Changing a minibinder against a Fis family transcriptional regulator

The target is a Fis family transcriptional regulator from an unclassified Cellulomonas, possibly a single domain of it: MRWDELFDDLEAQLRAARADEARGELGELVRAERATVQLGDRLRATRGRQLRVHVGDLAGERDAVVAGELVEVGPDWMLVVEPGARHALVPLGAVQALVGVVAHISPTGAEVERRLRLGSTLRALGRDRAEVQVHTSGRTLVGRIDRVGADHVDVGAGRGGPVWTVPLAALRVVRSR

The starting minibinder has 79 residues: DDDNDEDNEAAIEELKKLLIEKFGMTEEEADSLIRRLRRSFARAGEPAAFAKFIKRMVRVLAKTDNRMALIIMVGNYLA

Modelled complex:
Amino acid sequence: MRWDELFDDLEAQLRAARADEARGELGELVRAERATVQLGDRLRATRGRQLRVHVGDLAGERDAVVAGELVEVGPDWMLVVEPGARHALVPLGAVQALVGVVAHISPTGAEVERRLRLGSTLRALGRDRAEVQVHTSGRTLVGRIDRVGADHVDVGAGRGGPVWTVPLAALRVVRSR
Amino acid sequence: DDDNDEDNEAAIEELKKLLIEKFGMTEEEADSLIRRLRRSFARAGEPAAFAKFIKRMVRVLAKTDNRMALIIMVGNYLA
Repeated sequence: MRWDELFDDLEAQLRAARADEARGELGELVRAERATVQLGDRLRATRGRQLRVHVGDLAGERDAVVAGELVEVGPDWMLVVEPGARHALVPLGAVQALVGVVAHISPTGAEVERRLRLGSTLRALGRDRAEVQVHTSGRTLVGRIDRVGADHVDVGAGRGGPVWTVPLAALRVVRSR
Repeated sequence: DDDNDEDNEAAIEELKKLLIEKFGMTEEEADSLIRRLRRSFARAGEPAAFAKFIKRMVRVLAKTDNRMALIIMVGNYLA
């Protein structure tokens, strides 16, 4: 039953996002014809391959690298499976450099960009009560996602512990245990 | 050639098994999710991509029981 509730919530969020996009013409113009290949297109073609994602400094680690198999890509995030089956959700805005992105995409293999944005993804993880490690440049926060606003996320360390409010722009990596 | 439909159905059954055994879904929940995904790909005008996505889910979820992978991959396609 809880799985169905989680997926209902995701569908509702996506339905709302789709309605907003239908009222805005910009998304259709950008999708119809572009003069240059976007990074997201190449990332979608890279799924299933190993890559290294440079995310800058994390607490206690200069020039941190998320390395593993790229399993999924959204409009503003990617999901990498690291060694030991640890999953790293990386906001695209946190990416400083990539190694291993395919150089060319097949015209017949191009995929439509998906609309699940980072905030919705984080909200689903919070609904699941997943324990996560939230990395910024200065901090590693361990806990569960309590709520997600338009531009921030609350990470709670549990009963009796602090609740950290983190701007989405400050997120560099969200890892599951 | 005739094996493509059987391969696609086998992939759906394997995904269903993984969802139930590794992720604790009931059979009804797993069936419902697969129907939602099929509908979503049809609605997006990509019904041929549904089987490809199912096979990708099987490959990824066979290697992990991490709920983050399931939630994020499914969420990305429930549009």

The target's site includes helical residues such as W3, F7, E11, L125 and D128, and strand residues such as E72, W77 and H87. The binder's fourth helix lies against both groups. All structures and outcomes here come from computation, not experiment. Each candidate is compared with the parent, the best design so far, and every change is in the binder.

What happens with L to K at position 70? The candidate ranks far lower. The parent's L70, in the fourth helix, rests against target W3, whereas the variant cannot be placed reliably. A charged lysine probably substitutes poorly for leucine beside this aromatic ring.

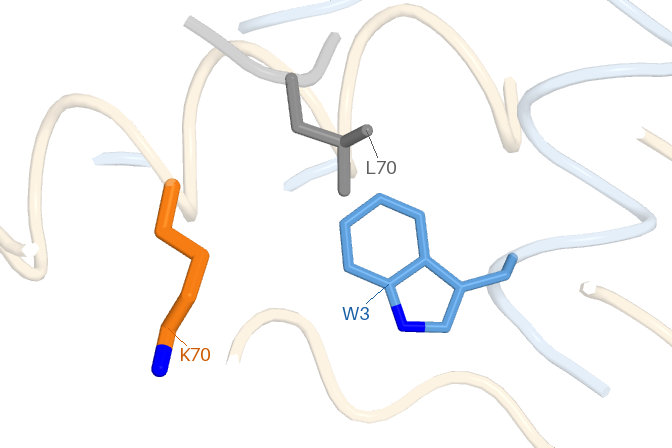
L to K at position 70 near target W3, overlaid on the parent's pose, with the old side chain gray, the new one orange and the target blue. In every panel, a dashed line is a polar contact in that particular model; a bond that most other predictions lack is treated as absent in the text.

How do E to F at position 29, R to Y at 59 and R to F at 67 fare? Together they rank far lower. In the parent, E29 lies near the like-charged target D4, while R59 and R67 form salt bridges with target E69 and D128. Aromatic rings cannot replace those charge pairs, but with no dependable pose the cause stays uncertain.

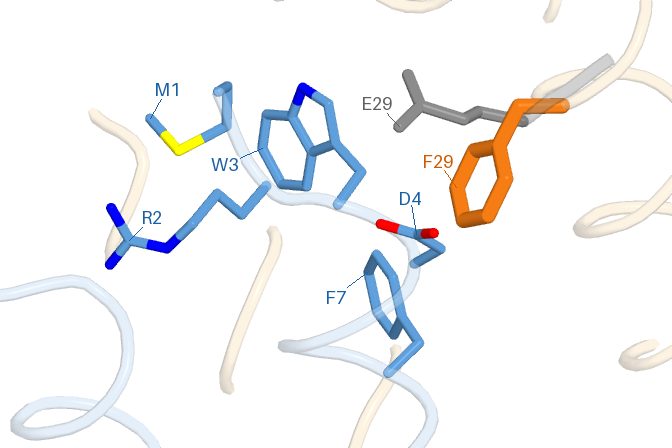
E to F at position 29, with target W3, D4 and F7.

What about V to A at position 60, R to Y at 67 and G to P at 75? This candidate ranks lower. A60 still touches target V71. Y67 meets target M1 and W3 but loses the D128 salt bridge. P75 reaches target F7 and L10, though proline may distort the fourth helix.

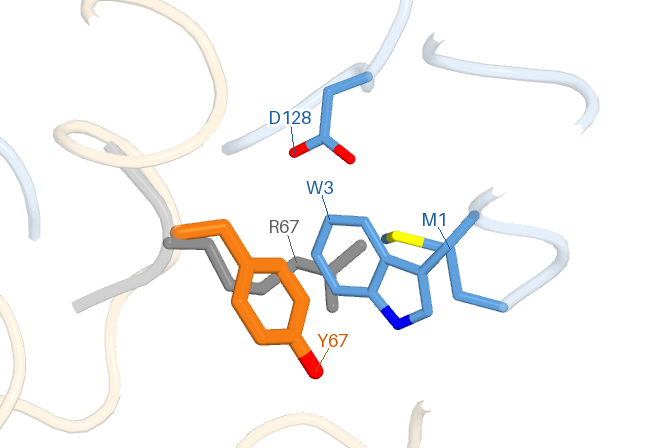
R to Y at position 67, with target M1, W3 and D128.

Where do F to L at position 23, I to T at 72 and V to M at 74 leave the design? It ranks far lower, with no trustworthy pose. The parent's F23 and V74 lean on target W3 and F7, and I72 sits among target W77, L79, L89 and T121. Polar threonine may suit that greasy patch badly, although it is not tested alone.

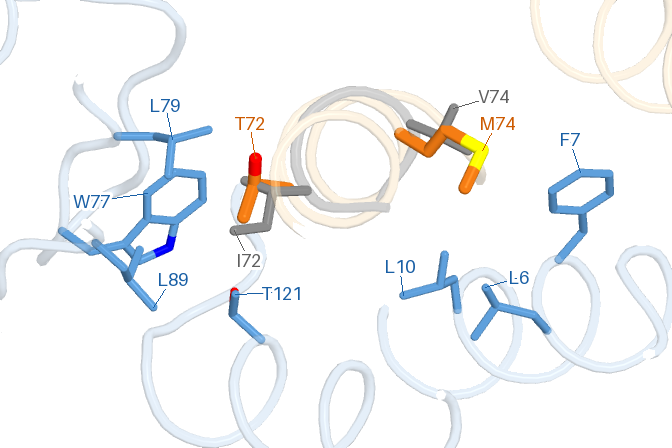
I to T at position 72 and V to M at 74, with target F7, W77, L79 and L89.

What follows from E to M at position 29, F to P at 41 and L to D at 78? The result ranks lower. M29 removes the like-charge pairing with target D4 but hardly reaches the target. D78 gives up leucine's packing against target F7 and E11, whose charge may repel it, and P41 may disturb the second helix.

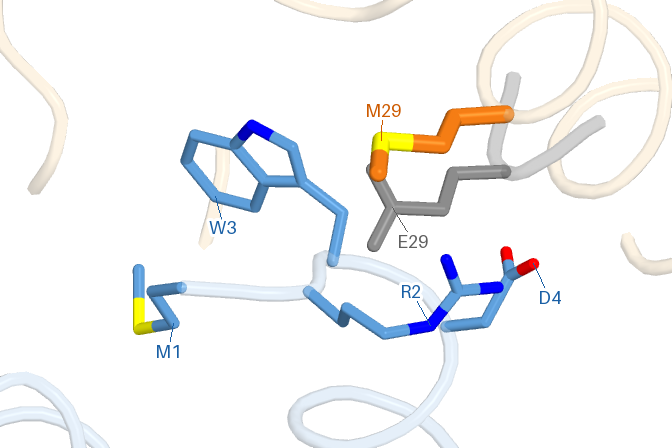
E to M at position 29, with target W3 and D4.

Suppose the changes are L to A at position 33, E to L at 46 and A to R at 69: what then? The candidate ranks far lower and finds no convincing placement. The parent's L33 covers target F7, E46 pairs with target R114, and A69 lies against target H87. Lost packing, lost charge or crowding by arginine could each contribute.

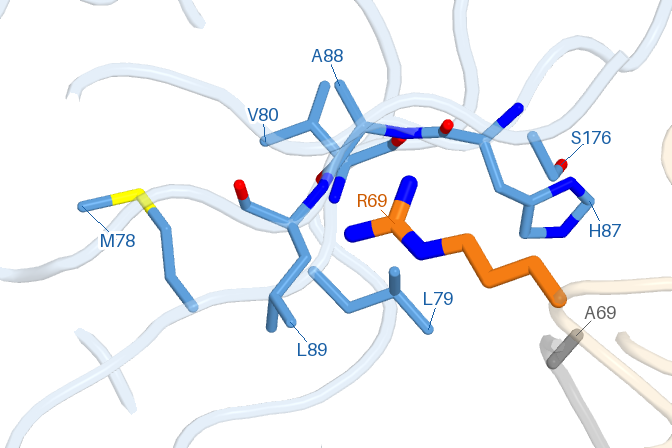
A to R at position 69, overlaid on the parent's pose, with target L79, H87 and L89.

What does R to K at position 67 do alone? It ranks about level, so the starting design remains the parent. Like arginine, lysine packs against target W3 and D128 and forms the D128 salt bridge. Either long, positive side chain appears to serve.

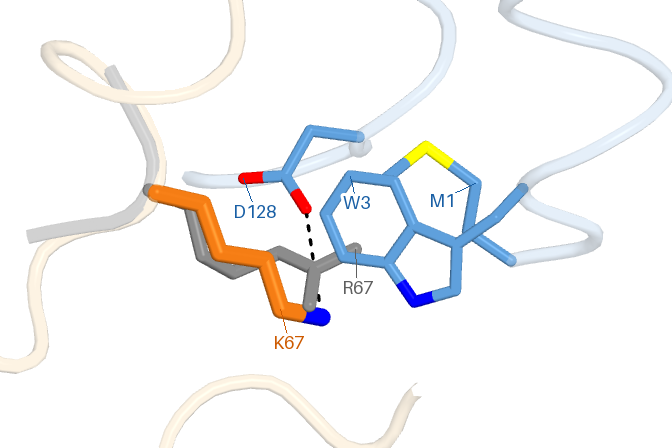
R to K at position 67, with target M1, W3 and D128.

And E to Q at position 46, R to K at 67 and M to W at 68? This combination ranks higher and becomes the parent. Q46 trades the salt bridge with target R114 for hydrogen bonds to the backbone of target A110 and V112. W68 keeps methionine's contacts with target H87, L125 and S176, leaves L79, and adds V132, V174 and R175, plausibly filling the space better. Since K67 alone makes little difference, the gain probably involves Q46, W68 or both.

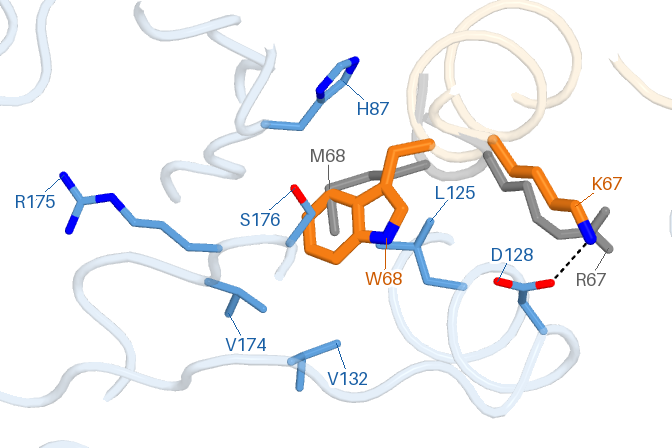
M to W at position 68 and R to K at 67, with target H87, L125, D128 and V174.

How does the new parent take F to M at position 23, E to I at 29 and K to I at 67? The candidate ranks far lower. M23 keeps the backbone hydrogen bond to target W3, while I29 only grazes W3 and F7. I67 touches target D128 but cannot pair with its charge, a possible cost.

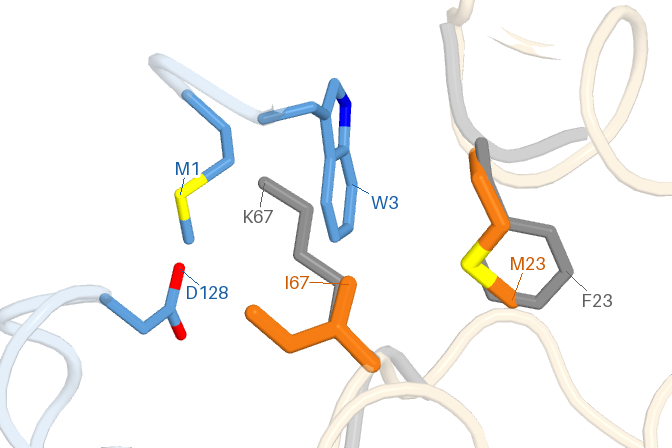
K to I at position 67 and F to M at 23, with target M1, W3 and D128.

What comes of R to H at position 39, N to D at 66 and G to R at 75? These rank far lower. H39 loses the salt bridge to target E11, and D66 loses asparagine's hydrogen bonds to target H87 and S176. R75 reaches target L116 and A124, but puts a bulky charge in nonpolar surroundings that glycine scarcely touches.

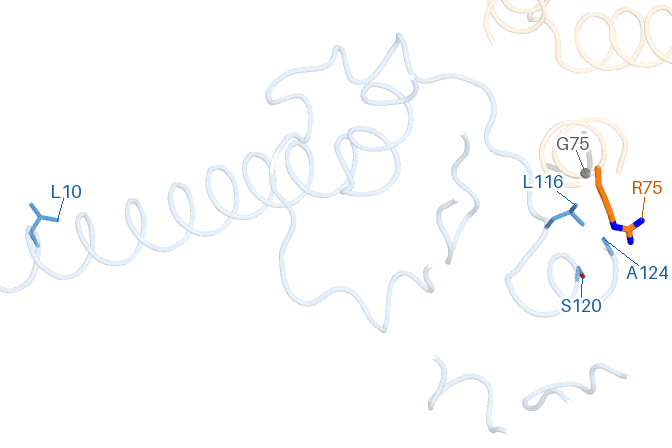
G to R at position 75, with target L10, L116 and A124.

What is the effect of N to L at position 76? The candidate ranks higher, and L76 is carried forward. Leucine keeps the packing against target E72, W77 and R114 while giving up a hydrogen bond to the backbone of target V73. Binder Y77 also gains a hydrogen bond to target E72. A nonpolar side chain probably suits the W77 ring better, and leucine favors a helix more than asparagine does.

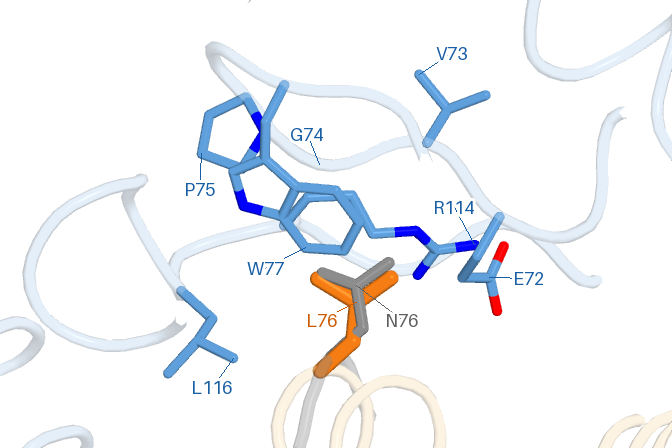
N to L at position 76, with target E72, V73, W77 and R114.

How do R to H at position 39, R to S at 56 and L to T at 78 compare? They rank far lower. Position 39 has little contact to lose in this parent. S56, however, drops the salt bridge to target E72, and T78 exchanges packing on target F7 and E11 for a backbone hydrogen bond to target R18. Both side chains may be too short.

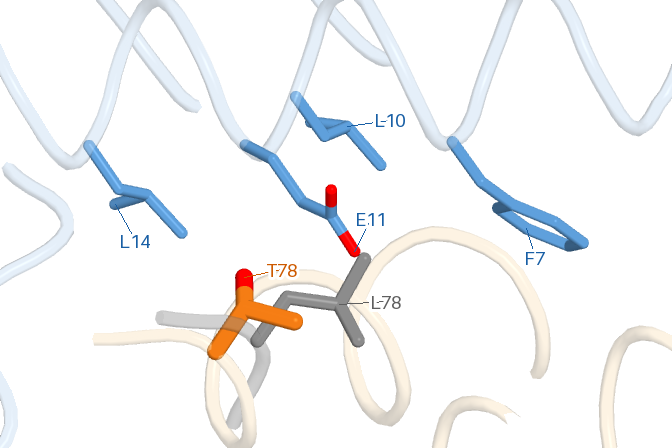
L to T at position 78, with target F7, E11 and L14.

What of R to H at position 36, R to W at 56 and N to G at 66? The design ranks far lower. H36 loses the salt bridges to target D8 and E11, and G66 the hydrogen bonds to target H87 and S176. W56 spreads over target R47, G48 and V71, but only hydrogen bonds to E72, where arginine pairs charges. The polar losses may outweigh the added packing.

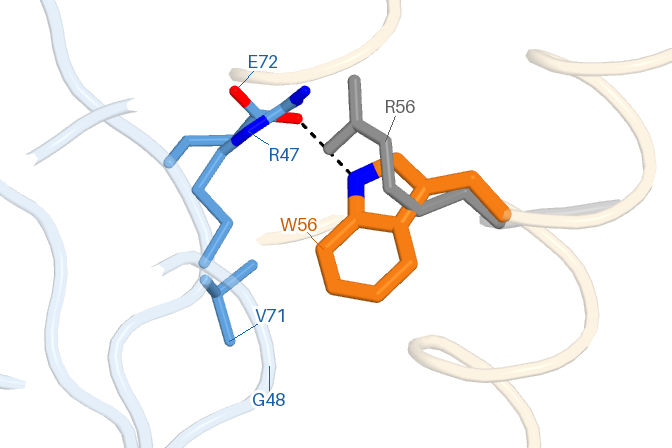
R to W at position 56, with target R47, G48, V71 and E72.

What results from A to L at position 44, Q to F at 46 and A to I at 79? This candidate ranks far lower. L44 and F46 lose their predecessors' packing on target V112, with F46 moving to E111, and I79 only brushes the target. Binder Y77 also loses hold of target E72. The extra bulk may shift the fit, though the contacts do not clearly explain so large a drop.

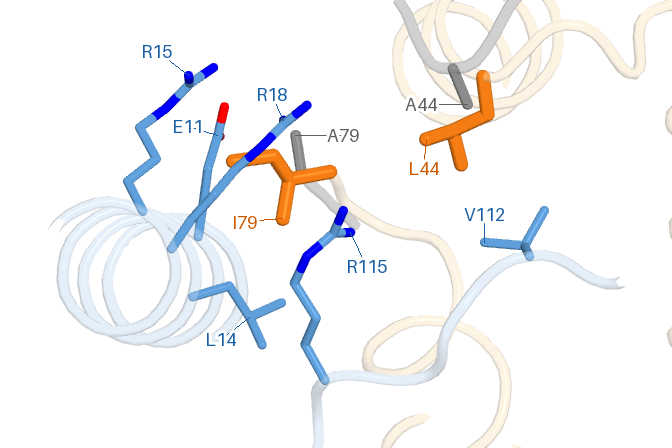
A to I at position 79 and A to L at 44, with target E11, L14, R18 and V112.

Where do K to V at position 63, W to F at 68 and L to I at 76 place the design? It ranks far lower. F68 keeps tryptophan's partners and adds target L79 and L89, but V63 loses the salt bridge to target E69, and I76 no longer touches target E72. Binder N66 also loses its hydrogen bonds. No single change can be blamed.

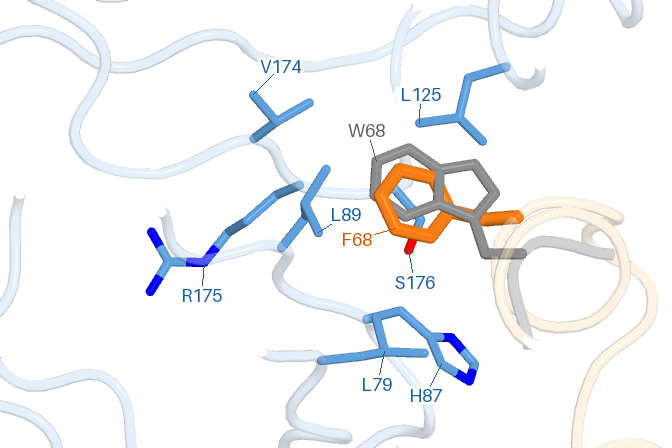
W to F at position 68, with target L79, H87, L89 and L125.

The best design overall carries Q46, K67, W68 and L76, ranks far higher than the start and has a confidently predicted interface: DDDNDEDNEAAIEELKKLLIEKFGMTEEEADSLIRRLRRSFARAGQPAAFAKFIKRMVRVLAKTDNKWALIIMVGLYLA

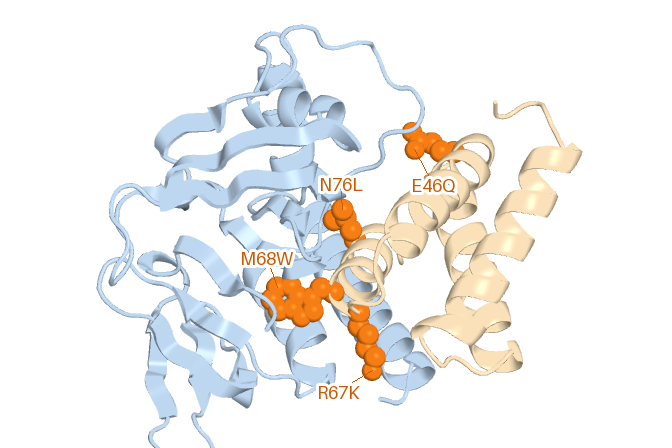
The final complex, with the target pale blue, the binder pale orange and side chains that differ from the start as orange spheres.

For this target, the predictions favor a largely nonpolar face on the binder's fourth helix: L70 and I71 against target W3, I72 and L76 against target W77, and V74, helped by L33 and L78, against target F7. A large aromatic at binder position 68 fits near target L125 and V174, although its benefit appears only together with Q46.

Around that core, they favor positive binder residues facing target acids: R36 for D8 and E11, R56 for E72, R59 and K63 for E69, and lysine or arginine at 67 for D128. Binder N66 and Y77 supply hydrogen bonds. The clearest thing to avoid is lysine at 70. Grouped changes also argue, less firmly, against removing these salt bridges, putting prolines in helices, placing short polar residues at 72 or 78, and adding bulky charges at 69 or 75.